# Fitting a minibinder to a bacterial polysaccharide deacetylase

How can a small protein cover greasy side chains while also satisfying the polar backbone beside them? This site on a bacterial polysaccharide deacetylase poses that problem, with helices, strands and loops lying side by side.

Target sequence: MHRLDDERAVIQRSVEIIAKFSGTRPRGWFGPGLTQTLSTLDHLAEAGIEYIGDWVLDDEPVTLRTTSRPVVALPYNFEIHDIVLMAVQHQPSDSLYVRAIDQFECLYEESAERPKVMAIACHPYLSGVPHRIRHVERAYEEILGRKGVVAWDGAHILDWYLKERPLR

Starting binder, 78 residues: SEAEAIIDAANELARAIGERQLEVLRQYRDAYRRVRRGEGTAEDAETLRRLMGVEIEPLESIPANEKSLSLFRDALSQ

A model of the two together, with the target as the first chain:
């Protein structure tokens, strides 16, 4: 109970700070501090968040119910993530490429039946160094050069998903 | 066919988006390399500071197919 009230206040404050800085309220929530509880989703929905990226539920968007408005979980893979690979797992310079291509090839084959979503997370101070950047460039080239691949931010994916699966 | 043309246009947009994201990584690399060579400027130092800890919005991809053609028309209007 007390922890829930503290979390609500932190989320509301975070959204307000971001809105003041950027000039618009955020629609999506990606980041540390998301506890994987139903109360957290309720607090995010109350703060006007429409989608989250921290729940690894599926390789397709999933609608999550809350005590107020629904929130959509967008696919996000913590292992196709340069912080995880480099700072936590200490993997070779090409590991992001290897994992991204392995995941992509599987999802591309499956996409003949259902649309699939894949995310790659990069940070310039990790992936923008000489011995890593070429591997990220290769991943982008091979993935985005494949016929029928679309690249969007989370808001565009959400809008597409809601068109196909209205919340009502 | 019209479907193929729409899909090809979506691919061109996807490549352009990817290039913009890669350019941020290249800005960091170029500033980093100049500093390491002793040729760094104040602007290079600011670039490295500004991009420290920044996450590029994740590259998210959806293979296009006949079930999503209307979605690609919408994407092309952006």
């Amino acid at each position: 109970m007390h922890r829930l009230d503290d979390e609500r206040a932190v989320i509301q404050r975070s959204v307000e700070i971001i809105a003041k800085f950027s000039g618009t309220r955020p629609r999506g929530w990606f980041g540390p501090g998301l506890t994987q509880t139903l109360s957290t989703l309720d607090h995010l929905a109350e703060a006007g968040i429409e989608y989250i990226g921290d729940w690894v539920l599926d390789d397709e968007p999933v609608t999550l119910r809350t005590t107020s408005r629904p929130v959509v979980a967008l696919p996000y893979n913590f292992e196709i993530h340069d912080i995880v690979l480099m700072a936590v797992q200490h993997q070779p310079s090409d590991s992001l490429y290897v994992r991204a291509i392995d995941q992509f090839e599987c999802l591309y084959e499956e996409s003949a039946e259902r649309p699939k979503v894949m995310a790659i997370a990069c940070h310039p101070y990790l992936s923008g160094v000489p011995h890593r950047i070429r591997h990220v460039e290769r991943a982008y080239e091979e993935i985005l050069g494949r016929k029928g691949v679309v690249a969007w931010d989370g808001a565009h994916i959400l809008d597409w998903y809601l068109k196909e699966r209205p919340l009502r | 066919s019209e479907a193929e043309a729409i899909i090809d246009a979506a691919n061109e947009l996807a490549r352009a988006i990817g290039e913009r994201q890669l350019e941020v990584l290249r800005q960091y690399r170029d500033a980093y390399r100049r500093v390491r060579r002793g040729e760094g400027t104040a602007e290079d130092a600011e670039t490295l500071r500004r991009l420290m800890g920044v996450e590029i919005e994740p590259l998210e991809s959806i293979p296009a197919n006949e079930k999503s053609l209307s979605l690609f028309r919408d994407a092309l209007s952006q």

Nothing here comes from a binding experiment: all structures and effects are computed predictions. Each variant is compared with the parent, the best design up to that point.

## The first helix and its neighbours

What does G18Y/L51E do in the binder's first two helices? It is predicted to be strongly deleterious, and the model finds no reliable placement. Gly18 grazes the target's Tyr140 and Leu144, perhaps leaving no room for a ring. Leu51 rests on the target's Pro124, a nonpolar contact that glutamate would probably suit poorly. Either swap could be responsible.

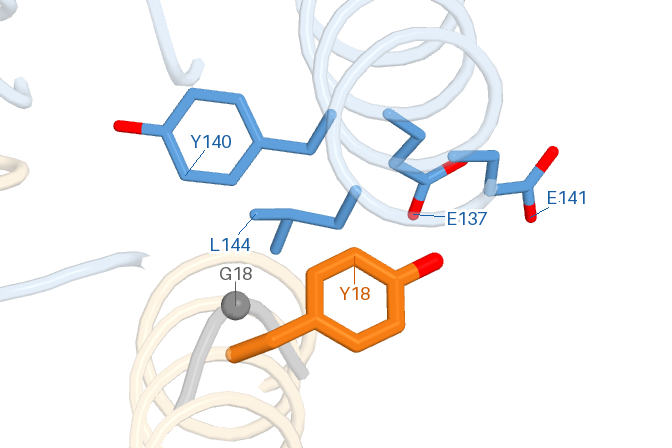
G18Y near target Tyr140 and Leu144, with the old side chain gray, the new one orange and target residues blue. In every panel, a dashed line is a polar contact in that particular model; some don't hold up in repeat predictions, and the text doesn't count them.

How does A14S/I56V fare, in the first helix and the loop before the strand? The predicted effect is neutral, so the parent stays. Ser14 keeps alanine's contacts with target Val150 and Ala151 and adds a hydrogen bond to the Ala151 backbone. Val56, like isoleucine, pairs with the backbone of target Cys122 and touches Pro124. Binder Asn11 loses its bond to target Gly148, possibly offsetting the gain.

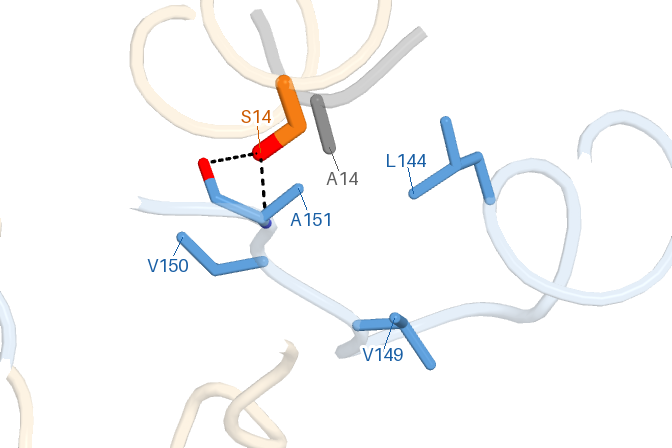
A14S beside target Val149, Val150 and Ala151.

And L25S/E60W, in the first helix and the strand? The pair is predicted to be strongly deleterious, leaving the pose uncertain. Leu25 sits among the target's Pro124, Ser127, Ile133 and Val136, a largely nonpolar pocket that serine would probably underfill. Glu60 lies against target Val117, Ala119 and Ile157 while pairing with the Trp152 backbone, and tryptophan may be too bulky there.

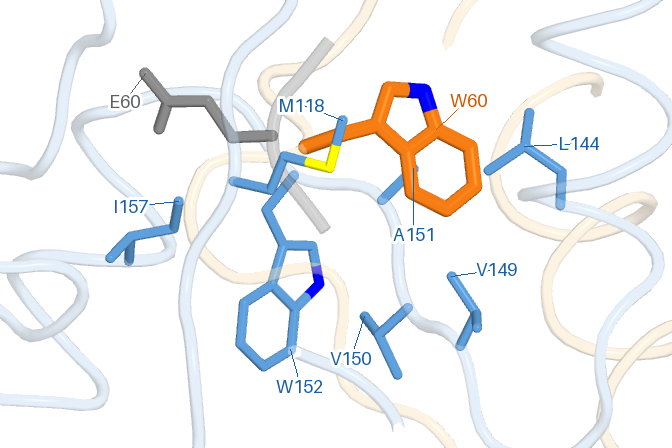
E60W, laid onto the parent's pose, near target Ala151, Trp152 and Ile157.

## The loops and the strand

What follows from R33E/E55P, in the first helix and the loop before the strand? The prediction is deleterious, with no dependable pose. Arg33 only brushes target Pro130, whereas Glu55 hydrogen-bonds to target Tyr76 and leans on His123. Proline cannot supply that side-chain bond and restricts the loop, although the charge reversal at 33 may also matter.

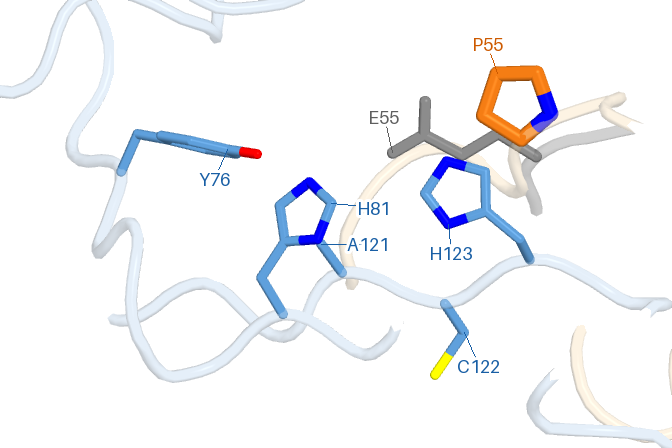
E55P near target Tyr76, His81 and His123.

What about V24N/A64G, in the first helix and just past the strand? This variant is predicted to be strongly deleterious and cannot be placed with confidence. Val24 has little contact with target Pro124; Ala64 touches target Gly148 and pairs with its backbone. Glycine could keep that bond, so lost contacts explain little. Added flexibility, or asparagine's poor helix-forming tendency, might contribute.

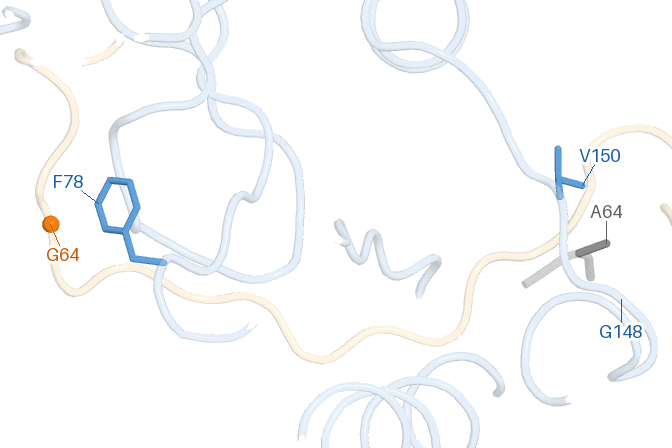
A64G, laid onto the parent's pose, near target Gly148 and Val150.

How does the site respond to L22Y/E57D, in the first helix and the loop before the strand? A strongly deleterious effect is predicted, and the pose is unresolved. Leu22 lies against target Val136, Glu137 and Tyr140, where a rigid ring may not fit. Glu57 sits near the target's Asp153, and aspartate retains the like charge with less freedom to turn away.

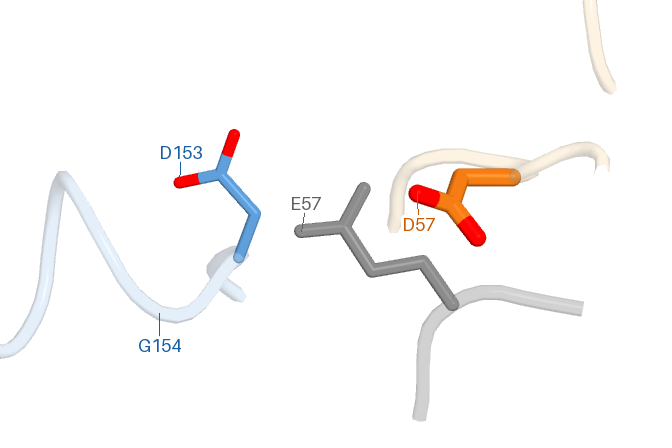
E57D, laid onto the parent's pose, near target Asp153 and Gly154.

What happens with M52Q/S61V, after the second helix and in the strand? It is predicted to be beneficial, and this variant becomes the parent. Gln52 touches target Tyr125 as methionine does. Val61 keeps serine's backbone pairing with target Met118 and adds nonpolar contact with Met118, Ile143 and Val149. A strand-favoring, greasy side chain plausibly suits these neighbours, though the swaps are not tested separately.

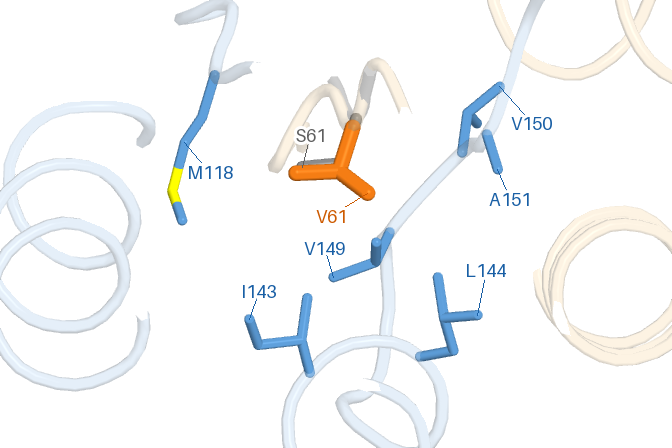
S61V among target Met118, Ile143 and Val149.

## The helix face and the adjoining loop

What is the effect of L25W/Y28M, a helical turn apart? It is predicted to be strongly deleterious, with no trustworthy arrangement of the complex. Tryptophan may overfill Leu25's pocket between target Pro124, Ile133 and Val136. Methionine, meanwhile, removes the flat ring that Tyr28 lays across target Pro124, Tyr125 and Gly128.

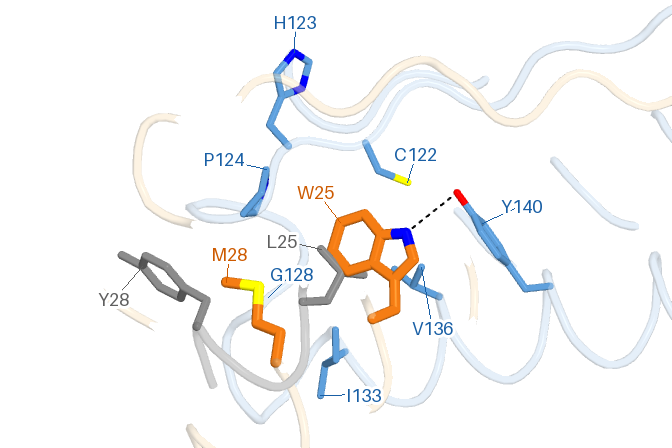
L25W/Y28M near target Pro124, Gly128, Ile133 and Val136.

And if two side chains are shortened, with L25A/E55D? The prediction is strongly deleterious, again without a settled pose. Alanine would leave much of Leu25's pocket empty, and Asp55 may fall short of target Tyr76. Smaller, larger and polar replacements at 25 all accompany losses, which suggests a close fit for leucine, although each comes with another swap.

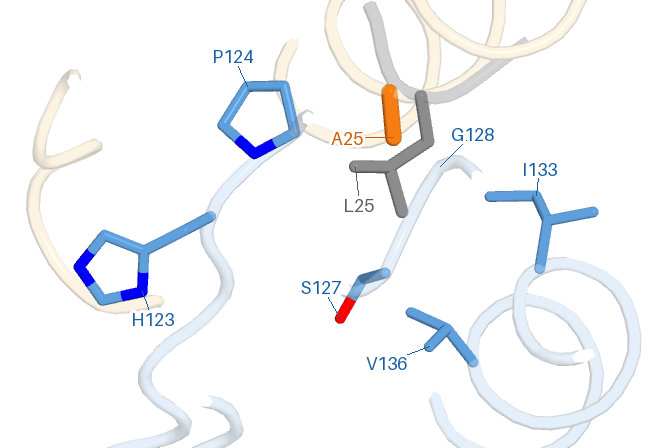
L25A near target Pro124, Ile133 and Val136.

## The end of the strand

What does P63I/K67N do to the strand's end and the next loop? The pair is predicted to be strongly beneficial and is carried forward. Like proline, Ile63 nestles against target Phe104, Leu107, Tyr108 and Ser111. It gives up a hydrogen bond to Ser111 but pairs with the backbone of target Lys116, plausibly using the amide hydrogen that proline lacks. Asn67, like lysine, hardly meets target Ala112.

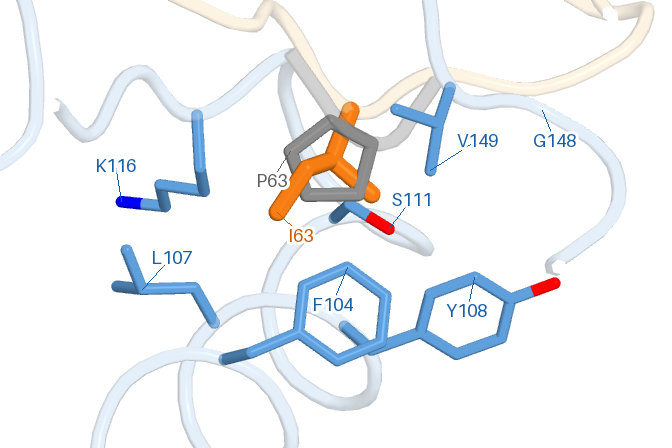
P63I beside target Phe104, Leu107, Tyr108 and Lys116.

How does I63L/N67K compare? It is predicted to be strongly deleterious. Leu63 keeps the pairing with target Lys116 but leaves Ser111 and reaches Met118 and Val149, while Lys67 settles against target Ala112. Binder Ile7 and Asn11 lose contact with target Lys147. Backbone pairing alone thus seems insufficient: isoleucine's branching may matter, or Asn67 may help in ways its contacts do not reveal.

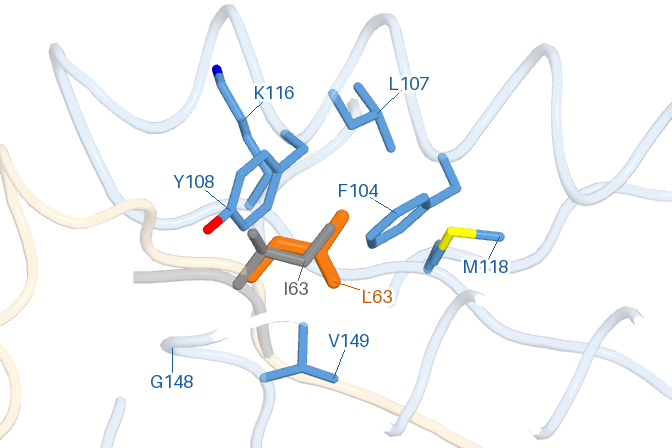
I63L near target Phe104, Tyr108, Met118 and Val149.

## Along the helices and the strand

What comes of A14L/R33L, both in the first helix? A strongly deleterious result is predicted. Leu14 keeps target Ala151 but trades Val150 for Trp152, and Leu33 makes fuller contact with target Pro130. Binder Asn11 loses its bonds to the backbone of target Arg146 and Gly148. Since the serine variant is neutral, position 14 may accept only small residues, with leucine displacing the helix.

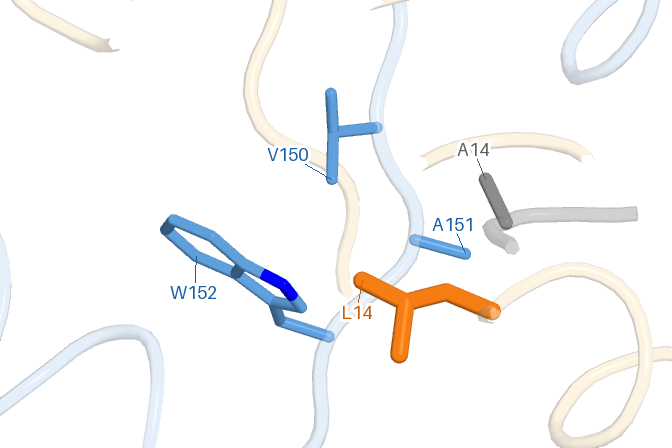
A14L, with the old binder laid onto the new pose, near target Val150, Ala151 and Trp152.

What about G53M/L59M, in the loop and the strand? These swaps are predicted to be deleterious. Gly53 skims target His123 and Tyr125, while Met53 finds no lasting partner. Met59 keeps leucine's backbone pairing with target Ile120 and its contacts with Tyr140 and Leu144, but shifts its packing from Ile120 to Ala151. Binder Ile56 loses its pairing with target Cys122, hinting at a disturbed loop.

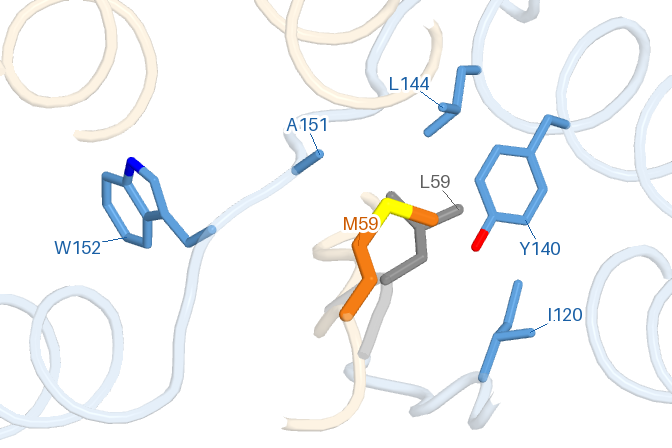
L59M among target Ile120, Tyr140, Leu144 and Ala151.

How does L22A/Y32R fare on the first helix? It is predicted to be deleterious. Ala22 scarcely reaches target Glu137 and Tyr140, which leucine covers, and Arg32 touches target Val129 in place of tyrosine's partner, Pro130. Lost nonpolar packing is a plausible cost. Together with the tyrosine variant, this suggests that position 22 prefers a medium-sized side chain.

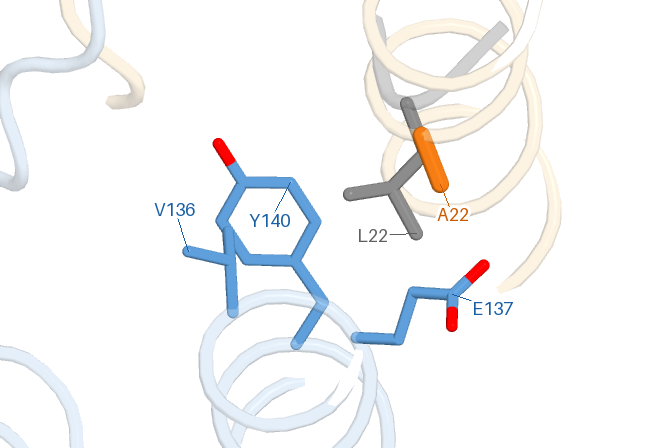
L22A facing target Val136, Glu137 and Tyr140.

What does E60Q/A75R do, in the strand and the third helix? The pair is predicted to be beneficial and is kept. Gln60 preserves glutamate's bonds to the backbone of target Trp152 and Gly154 while dropping a negative charge, which may help near target Asp153. Arg75 retains alanine's contacts with target Val150 and Trp152 and adds a hydrogen bond to the Ala151 backbone. Either swap could account for the gain.

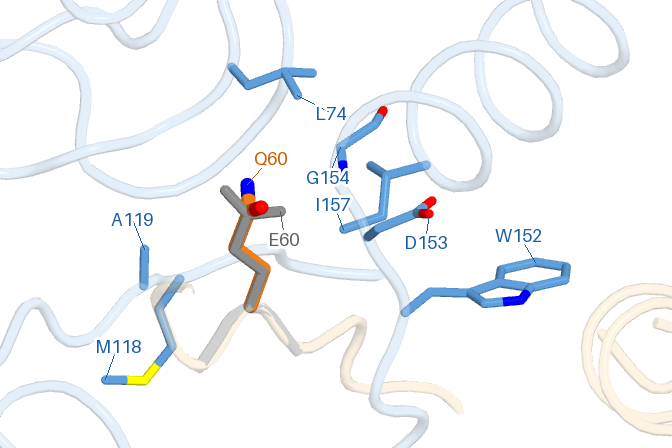
E60Q near target Trp152, Asp153 and Gly154.

## The whole interface

The best design carries M52Q/E60Q/S61V/P63I/K67N/A75R. It is predicted to be much better than the start, and its interface is modelled with confidence.

Final sequence: SEAEAIIDAANELARAIGERQLEVLRQYRDAYRRVRRGEGTAEDAETLRRLQGVEIEPLQVIIANENSLSLFRDRLSQ

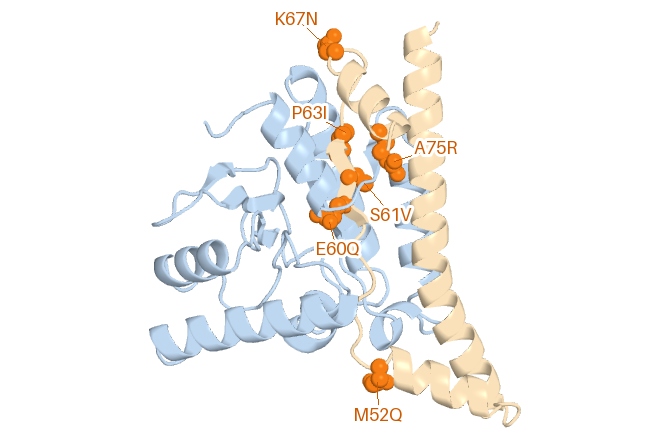
The final complex, with the target pale blue, the binder pale orange and side chains that differ from the start as orange spheres.

The predictions favor a binder whose residues 56 to 64 pair with the target backbone at Cys122, Ile120, Met118 and Lys116, and at Trp152, Val150 and Gly148. Along the strand they favor branched nonpolar side chains: Leu59 by target Tyr140, Val61 by Met118 and Ile63 by Phe104 and Tyr108. Neutral, polar Gln60 and the long hydrogen-bond donor Arg75 suit the region around target Trp152, and Asn67 accompanies Ile63.

On the binder's first helix, they favor small residues at 14 and 18, leucines at 22 and 25, and tyrosines at 28 and 32 over the target's Pro124 to Pro130 stretch. In the binder's loops, they favor keeping Glu55 within reach of target Tyr76, along with Gly53 and Ala64.

Because every swap comes paired, these preferences remain inferences. The predictions argue against bulk at binder positions 14, 18 and 60, resizing the leucines at 22 and 25, shortening or stiffening residue 55, and assuming that leucine can stand in for isoleucine at 63.